Tuning a nanobody against a DUF4440 domain-containing protein

The nanobody covers a patch of helices, strands and loops on its target, a DUF4440 domain-containing protein from Bacteroidota. Aromatic and aliphatic side chains make much of this surface hydrophobic, while polar side chains and exposed backbone offer hydrogen bonds. The binder meets it mainly through CDR3, with help from CDR1, CDR2 and the framework.

Target sequence: MDNKLTENSILEQENKLHSAIKNGNITALDQLLHDDLLFILPSGETITKEMDLNTYRNGALKVDELLPDIEKLNIIDDMAVITLSIKLSGKFNDVPFEASYRYIRVWKKFGDGIKVIGGSGIAIR

Starting nanobody: QLQLVESGGGLVQAGGSMRLSCAASRNFNLNYMGWHRQAPGKQRELVAKIFDEKTDYADSVKGRFTISRDNTKNTVYLQMNSLKVEDTAVYYCAALSPEDPYAYWGQGTQVTVSS

The predicted pose of the binder on its target:
Amino acid sequence: MDNKLTENSILEQENKLHSAIKNGNITALDQLLHDDLLFILPSGETITKEMDLNTYRNGALKVDELLPDIEKLNIIDDMAVITLSIKLSGKFNDVPFEASYRYIRVWKKFGDGIKVIGGSGIAIR
Amino acid sequence: QLQLVESGGGLVQAGGSMRLSCAASRNFNLNYMGWHRQAPGKQRELVAKIFDEKTDYADSVKGRFTISRDNTKNTVYLQMNSLKVEDTAVYYCAALSPEDPYAYWGQGTQVTVSS
Repeated sequence: MDNKLTENSILEQENKLHSAIKNGNITALDQLLHDDLLFILPSGETITKEMDLNTYRNGALKVDELLPDIEKLNIIDDMAVITLSIKLSGKFNDVPFEASYRYIRVWKKFGDGIKVIGGSGIAIR
Repeated sequence: QLQLVESGGGLVQAGGSMRLSCAASRNFNLNYMGWHRQAPGKQRELVAKIFDEKTDYADSVKGRFTISRDNTKNTVYLQMNSLKVEDTAVYYCAALSPEDPYAYWGQGTQVTVSS
């Protein structure tokens, strides 16, 4: 098993995450998110993996466009810290919305894959 | 931490009525709310929604269900009339926070309609 993280491997994981969100792919999201993940939303609310999956699981929120802009990526042993901004558009219960966010996300390599273990976002614009 | 709590479910005879409540644990923008339901072995489906000042309904419940809100109580309601056995399901409320394109879900309340 390759036990080195690279910038390319993290960028690939980010692409998989964004694609899973756009497609509502719960199986892919489940594999990309660590079971003990904690994330702080722009509002200040903390969410768990199960809460995050529920956003997509039943079709209430659908993401139509997700345009990332990678800012900075640091590899730290078996972890990576990334910051990026995202322009996002979609629908909630079929009602359109648009928003922009800036995220920090932490990835960690495990025996069964590279997974998000934590992060936070803020609203911009 | 925002929590949505559904209540008001239970057992009711076909043709009867029931009102479900969804209370937010703090002041919350109720302009983007919905009621979903999930029957055993079925996918969860949207049955009623509020978006801004408008409401809309699934065809299967139009004319029988009414969604409403009371901002002073941070609560959204689902009035269900002329209930059918087919309406038996766990009912969930969902909300979008405008700051967080993230759907908050309640834990659900069971509605059982007996023939």

Every structure and every change in binding described here is a computed prediction, not a measurement. Residues are numbered sequentially along each chain, not by an antibody scheme. Each mutant is made from, and compared with, the best design so far, called the current lead.

The first mutation is R26L, in CDR1, where the arginine forms a salt bridge with target E45. The modelled interaction gets weaker, and the starting design remains the current lead. The mutant cannot be placed reliably on the target, so its contacts are unknown, but leucine has no charge to pair with the glutamate, which is a likely cost.

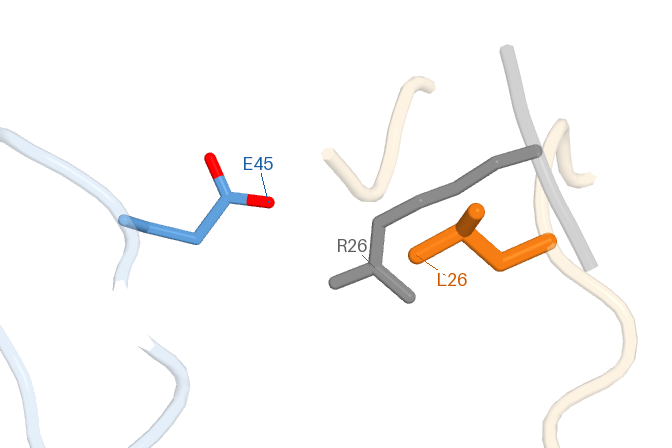
R26L beside target E45, with the old side chain in gray, the new one in orange and the target in blue. Throughout, dashed lines are the polar contacts of just the one model drawn; the text goes by what most predictions agree on, which may be fewer bonds.

Y102H changes a CDR3 tyrosine that lies against target L41, I47, M51 and T55 and hydrogen bonds to the M51 backbone. This mutation is predicted to boost binding and is carried forward. Histidine still touches L41, I47 and M51, but its hydrogen bond goes to T55. The smaller ring may suit a site that combines hydrophobic walls with a hydroxyl partner.

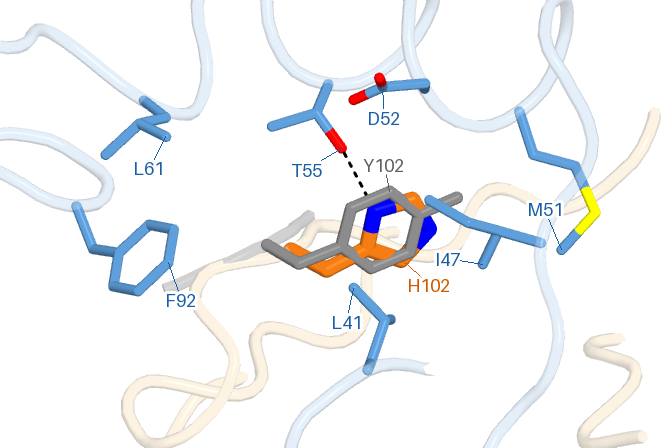
Y102H among target L41, I47, M51, D52, T55, L61 and F92.

Also in CDR3, L96F replaces a leucine that rests on target F92. The mutant is superior by the score and becomes the current lead. Phenylalanine reaches target L61 and F97 as well as F92. Nearby, binder P98 gains contact with target F97, while binder D100 loses its packing against target S43. The flat ring probably fills this hydrophobic cluster more completely than leucine does.

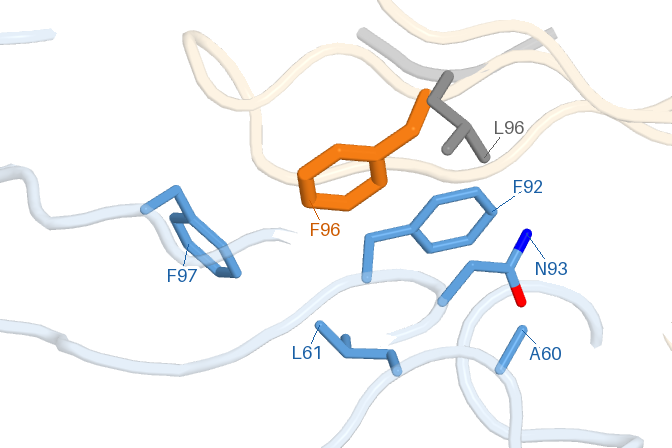
L96F with target A60, L61, F92, N93 and F97.

E99R reverses the charge of a CDR3 residue that touches target S43 in the current lead. Predicted binding is essentially unchanged, so glutamate stays. Arginine contacts target P42 and S43 and hydrogen bonds to the P42 backbone, while binder Q1 parts from target M51. The gains and losses may cancel, and neither charge appears to be preferred here.

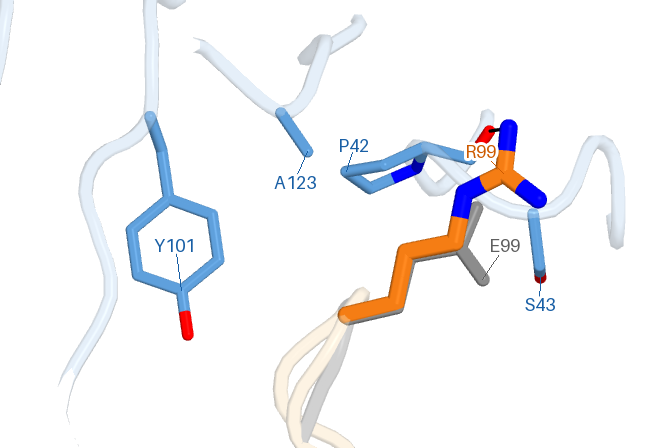
E99R near target P42, S43, Y101 and A123.

In CDR2, F51L alters a phenylalanine that leans on target V95. The mutant is expected to be a weaker binder and is set aside. Leucine still meets V95, and binder Y104 gains contact with target E45, so the contacts do not explain the decline.

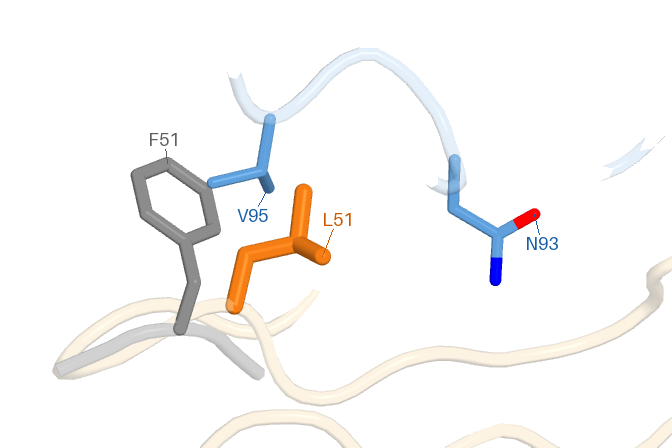
F51L beside target N93 and V95.

P98R replaces a CDR3 proline that sits against target F97 and hydrogen bonds through its backbone to target Y101. The mutation is predicted to diminish binding and is dropped. Arginine preserves both interactions. Elsewhere, binder F28 meets target S43 and E45 and binder Y32 meets target F92, but binder L46 leaves target N93. That could reflect a less favorable seating of the nanobody, though no cause is clear.

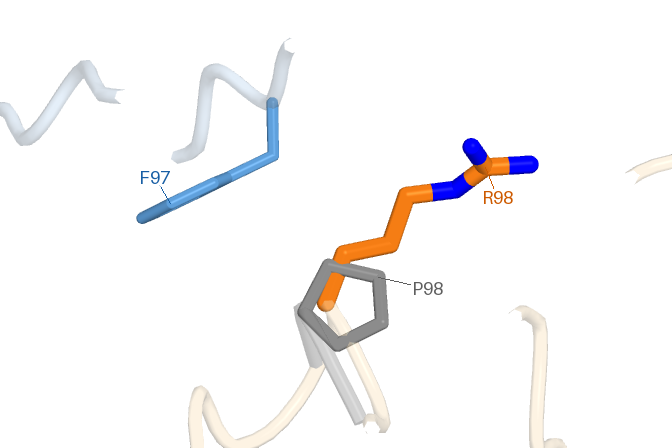
P98R next to target F97.

A103R puts a long, charged side chain at a CDR3 position where alanine touches target T55 and F92 and makes a backbone hydrogen bond to T55. The modelled interaction gets much weaker, and alanine is retained. No dependable structure of the complex emerges. A plausible reading is that the space around the alanine methyl group cannot hold arginine.

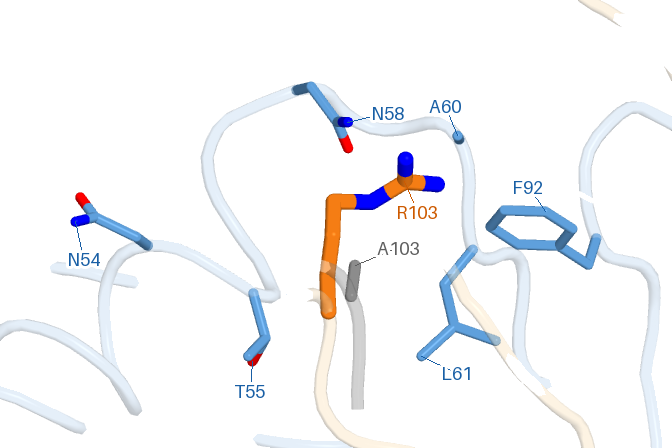
A103R among target N54, T55, N58, A60, L61 and F92.

A103N gives the same position, against target T55 and F92, a shorter and neutral amide. By the score, this mutant is far inferior to the current lead, and it too is discarded. Its placement on the target is again uncertain. Since asparagine is uncharged, added bulk or polarity is a likelier shared problem than charge alone.

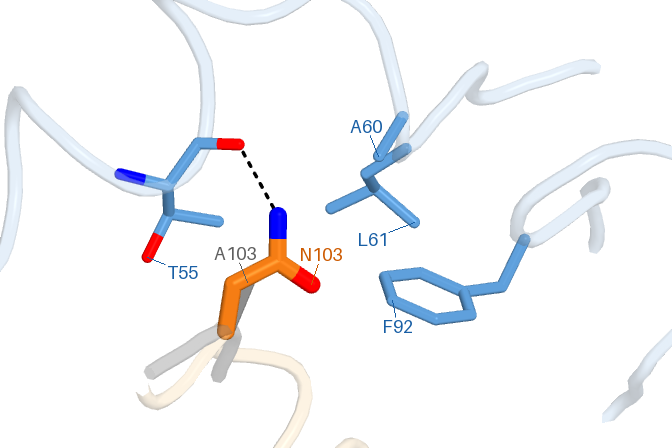
A103N with target T55, A60, L61 and F92.

Y104H changes the adjacent CDR3 tyrosine, which only grazes target L41, S43 and E45. A weaker binder is expected, so tyrosine stays. Histidine makes no lasting contact with the target. Binder Y32 and D100 gain packing against target F92 and S43 respectively, but binder Q1, E99 and D100 lose it with target M51, S43 and P42. The tyrosine may matter by positioning its neighbors.

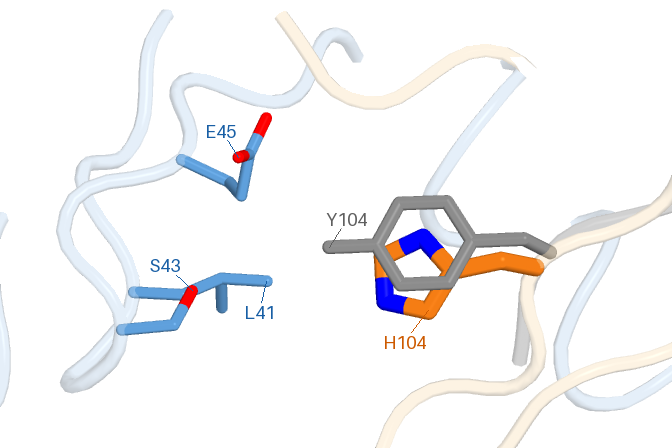
Y104H near target L41, S43 and E45.

P98E puts an acid in place of the proline that contacts target F97 and Y101. The modelled interaction holds about level, and the current lead stands. Glutamate keeps the packing and the backbone hydrogen bond. Binder F28 gains target S43 and binder Y32 gains target F92 and N93, while binder P101 loses target F97. The proline ring itself seems dispensable at position 98.

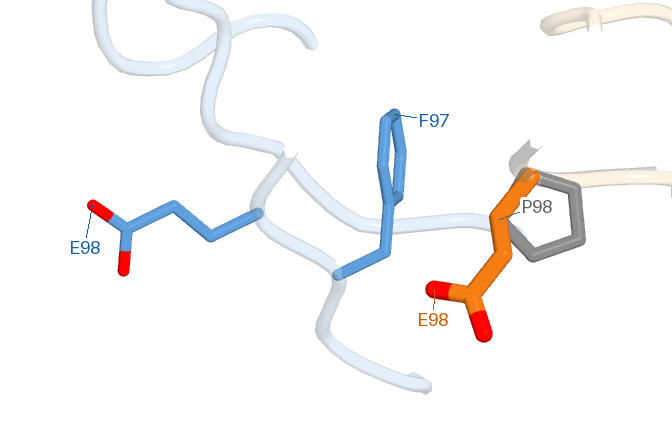
P98E in the binder beside target F97 and the target's own E98.

F96V puts a short, branched side chain where phenylalanine spans target L61, F92 and F97. This is predicted to diminish binding sharply and is not kept. Valine reaches only F92, and binder P98 loses its hold on target F97 and Y101. Binder L46 also leaves target N93. New contacts from binder L2 and F28 apparently cannot make up for an underfilled hydrophobic cluster.

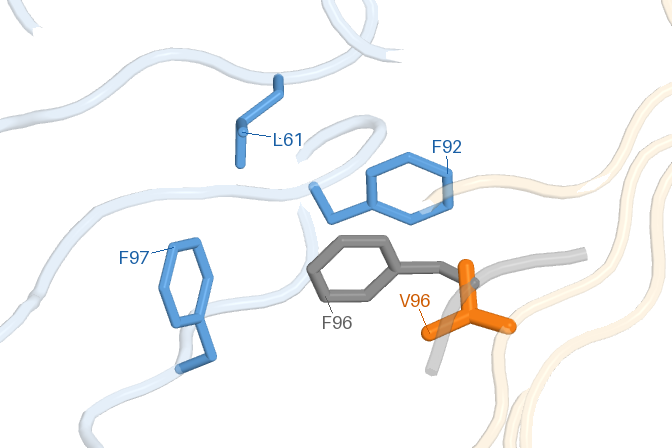
F96V with target L61, F92 and F97.

F96W offers the same target residues, L61, F92 and F97, a larger aromatic ring. The mutant is expected to be a much weaker binder, and phenylalanine remains. Tryptophan touches F92 and F97 but misses L61, and contacts around target P42, S43 and M51 are rearranged or lost. The site seems to call for a particular shape, which aromatic character alone does not supply.

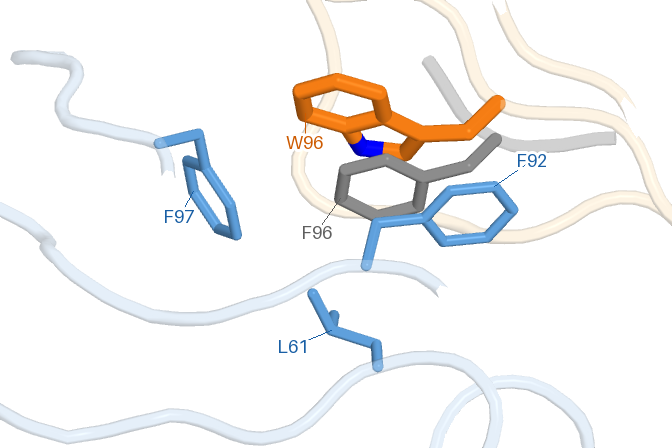
F96W with target L61, F92 and F97.

P98Q swaps the proline at target F97 and Y101 for a neutral amide. The score puts it on a par with the current lead, which keeps its proline. Glutamine retains both interactions and adds a hydrogen bond to the backbone of target P96. Binder Y32 and E99 also gain hydrogen bonds, while binder Q1 loses its bond to target T46. New hydrogen bonds may yield little when they merely replace bonds to water.

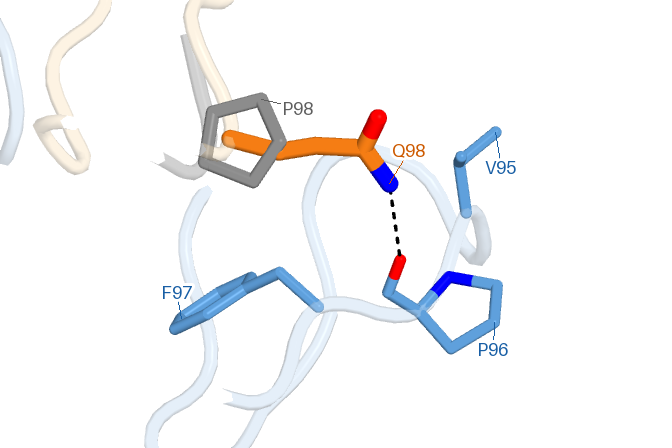
P98Q beside target V95, P96 and F97.

A103Q introduces a flexible polar side chain in place of the alanine lying against target T55 and F92. The modelled interaction becomes far weaker, and the mutation is rejected. Glutamine keeps the backbone hydrogen bond and the F92 contact but no longer packs against T55. Binder H36 loses its hydrogen bond to target N93, and packing shifts around target P42 and S43. Together with arginine and asparagine, this suggests that position 103 needs a small, nonpolar residue.

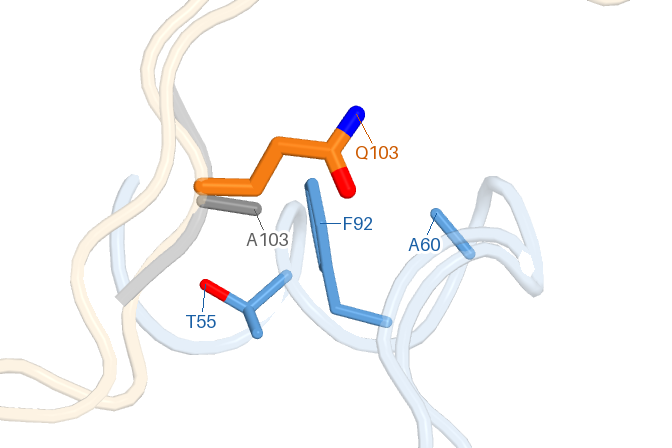
A103Q near target T55, A60 and F92.

D100M replaces a CDR3 aspartate that touches target L41 and P42 and hydrogen bonds to both the backbone and the side chain of target S43. The mutant is inferior by the score and goes no further. Methionine lies against L41, P42 and S43 without those hydrogen bonds. Their loss probably outweighs the added packing, even though binder Y104 gains a bond to target E45.

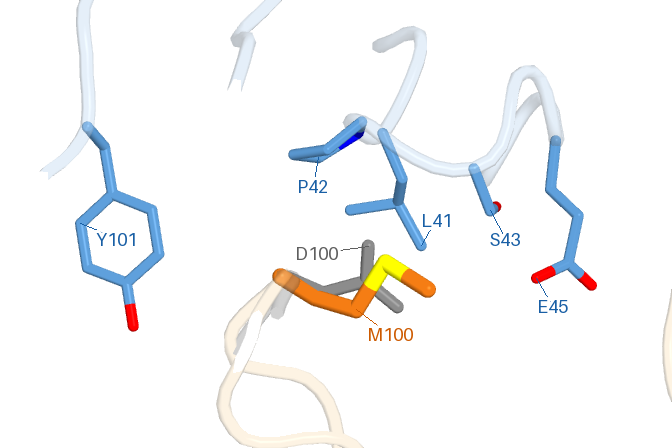
D100M among target L41, P42, S43, E45 and Y101.

P101F changes the CDR3 proline that rests on target L88, F97 and Y101. The modelled interaction gets stronger, making this mutant the current lead. Phenylalanine keeps those partners and extends to target I21, Y56, L61 and V63. Binder Y32 also engages target P96 and F97, and binder Q1 meets target E45, although binder E99 leaves target S43. The gain may come from a larger side chain in a hydrophobic pocket, from releasing proline's backbone constraint, or both.

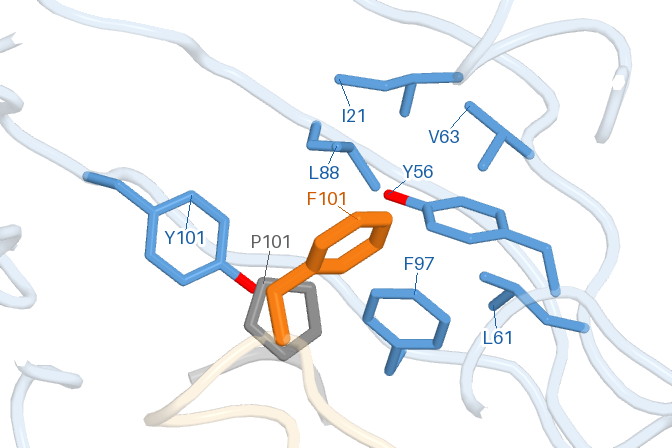
P101F in the binder among target I21, Y56, L61, V63, L88, F97 and Y101.

F96M substitutes a flexible hydrophobic chain for the ring that contacts target L61, F92 and F97. It is predicted to diminish binding, so the ring stays. Methionine holds F92 and F97 but not L61, and binder Y32 lets go of target P96 and F97. Of the residues tried here, only phenylalanine reaches L61, which may be part of its advantage.

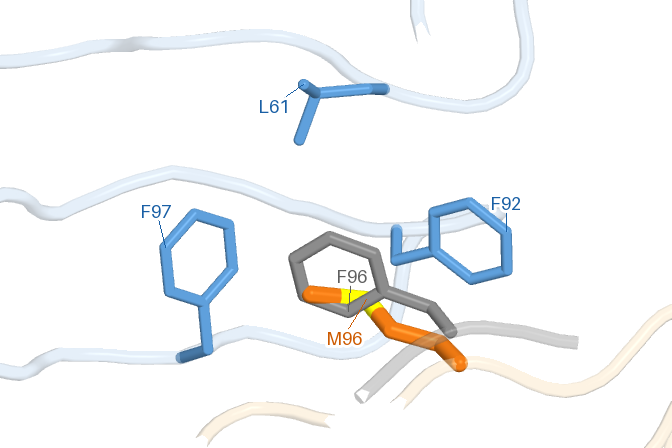
F96M with target L61, F92 and F97.

F101L places a smaller, aliphatic residue in the pocket lined by target I21, Y56, L61, V63, L88, F97 and Y101. The mutant is expected to bind about as well as the current lead, which is left unchanged. Leucine touches only L88, F97 and Y101, as proline did, and binder D100 no longer sits close to the like charge of target E45. That relief may offset the lost packing, or phenylalanine's longer reach may simply matter little.

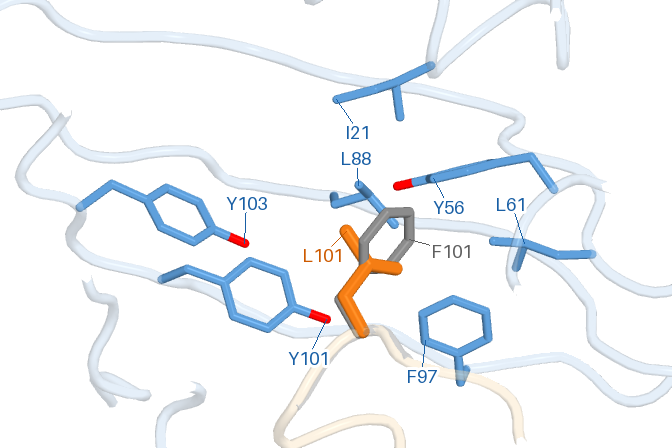
F101L in the binder with target I21, Y56, L61, L88, F97, Y101 and Y103.

D100H replaces the aspartate that now touches target L41, P42 and S43, hydrogen bonds to S43 and lies near the negative charge of target E45. The modelled interaction gets weaker, and aspartate is kept. Histidine preserves the packing and removes the repulsion, but like methionine it forms no hydrogen bonds to S43. Those bonds appear to be worth the nearby like charge.

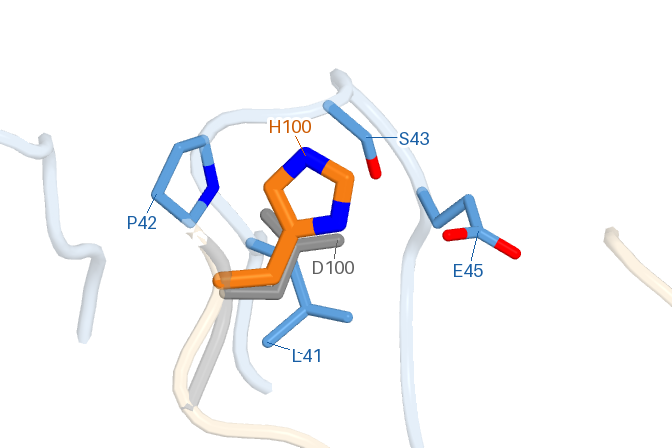
D100H beside target L41, P42, S43 and E45.

The best design overall carries Y102H, L96F and P101F, all in CDR3. It is far superior to the starting nanobody by the score, and its interface is predicted with confidence.

Final nanobody: QLQLVESGGGLVQAGGSMRLSCAASRNFNLNYMGWHRQAPGKQRELVAKIFDEKTDYADSVKGRFTISRDNTKNTVYLQMNSLKVEDTAVYYCAAFSPEDFHAYWGQGTQVTVSS

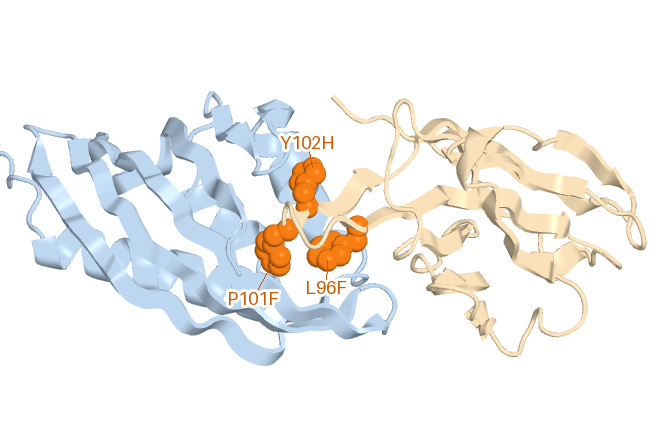
The whole final complex, with the target in pale blue, the binder in pale orange and the side chains changed by L96F, P101F and Y102H as orange spheres.

Against this target, the predictions favor a CDR3 that pairs well-fitted hydrophobic side chains with specific hydrogen bonds. Binder position 96 does best with phenylalanine against target L61, F92 and F97. Binder position 101 favors a sizeable hydrophobic residue, either phenylalanine or leucine, against target L88, F97 and Y101. On either side of it, aspartate at 100 bonds to target S43 and histidine at 102 bonds to target T55, followed by a small alanine at 103 against target T55 and F92.

Around this core, the predictions favor keeping binder R26 opposite target E45, binder F51 on target V95, and tyrosine at binder position 104. There is more freedom at binder position 98, which accepts glutamate or glutamine, and at 99, which accepts arginine, all without a clear gain. The changes to avoid most are larger polar residues at 103 and valine or tryptophan at 96. Methionine at 96, arginine at 98 and replacements at 100 that give up the hydrogen bonds to target S43 also carry a predicted cost.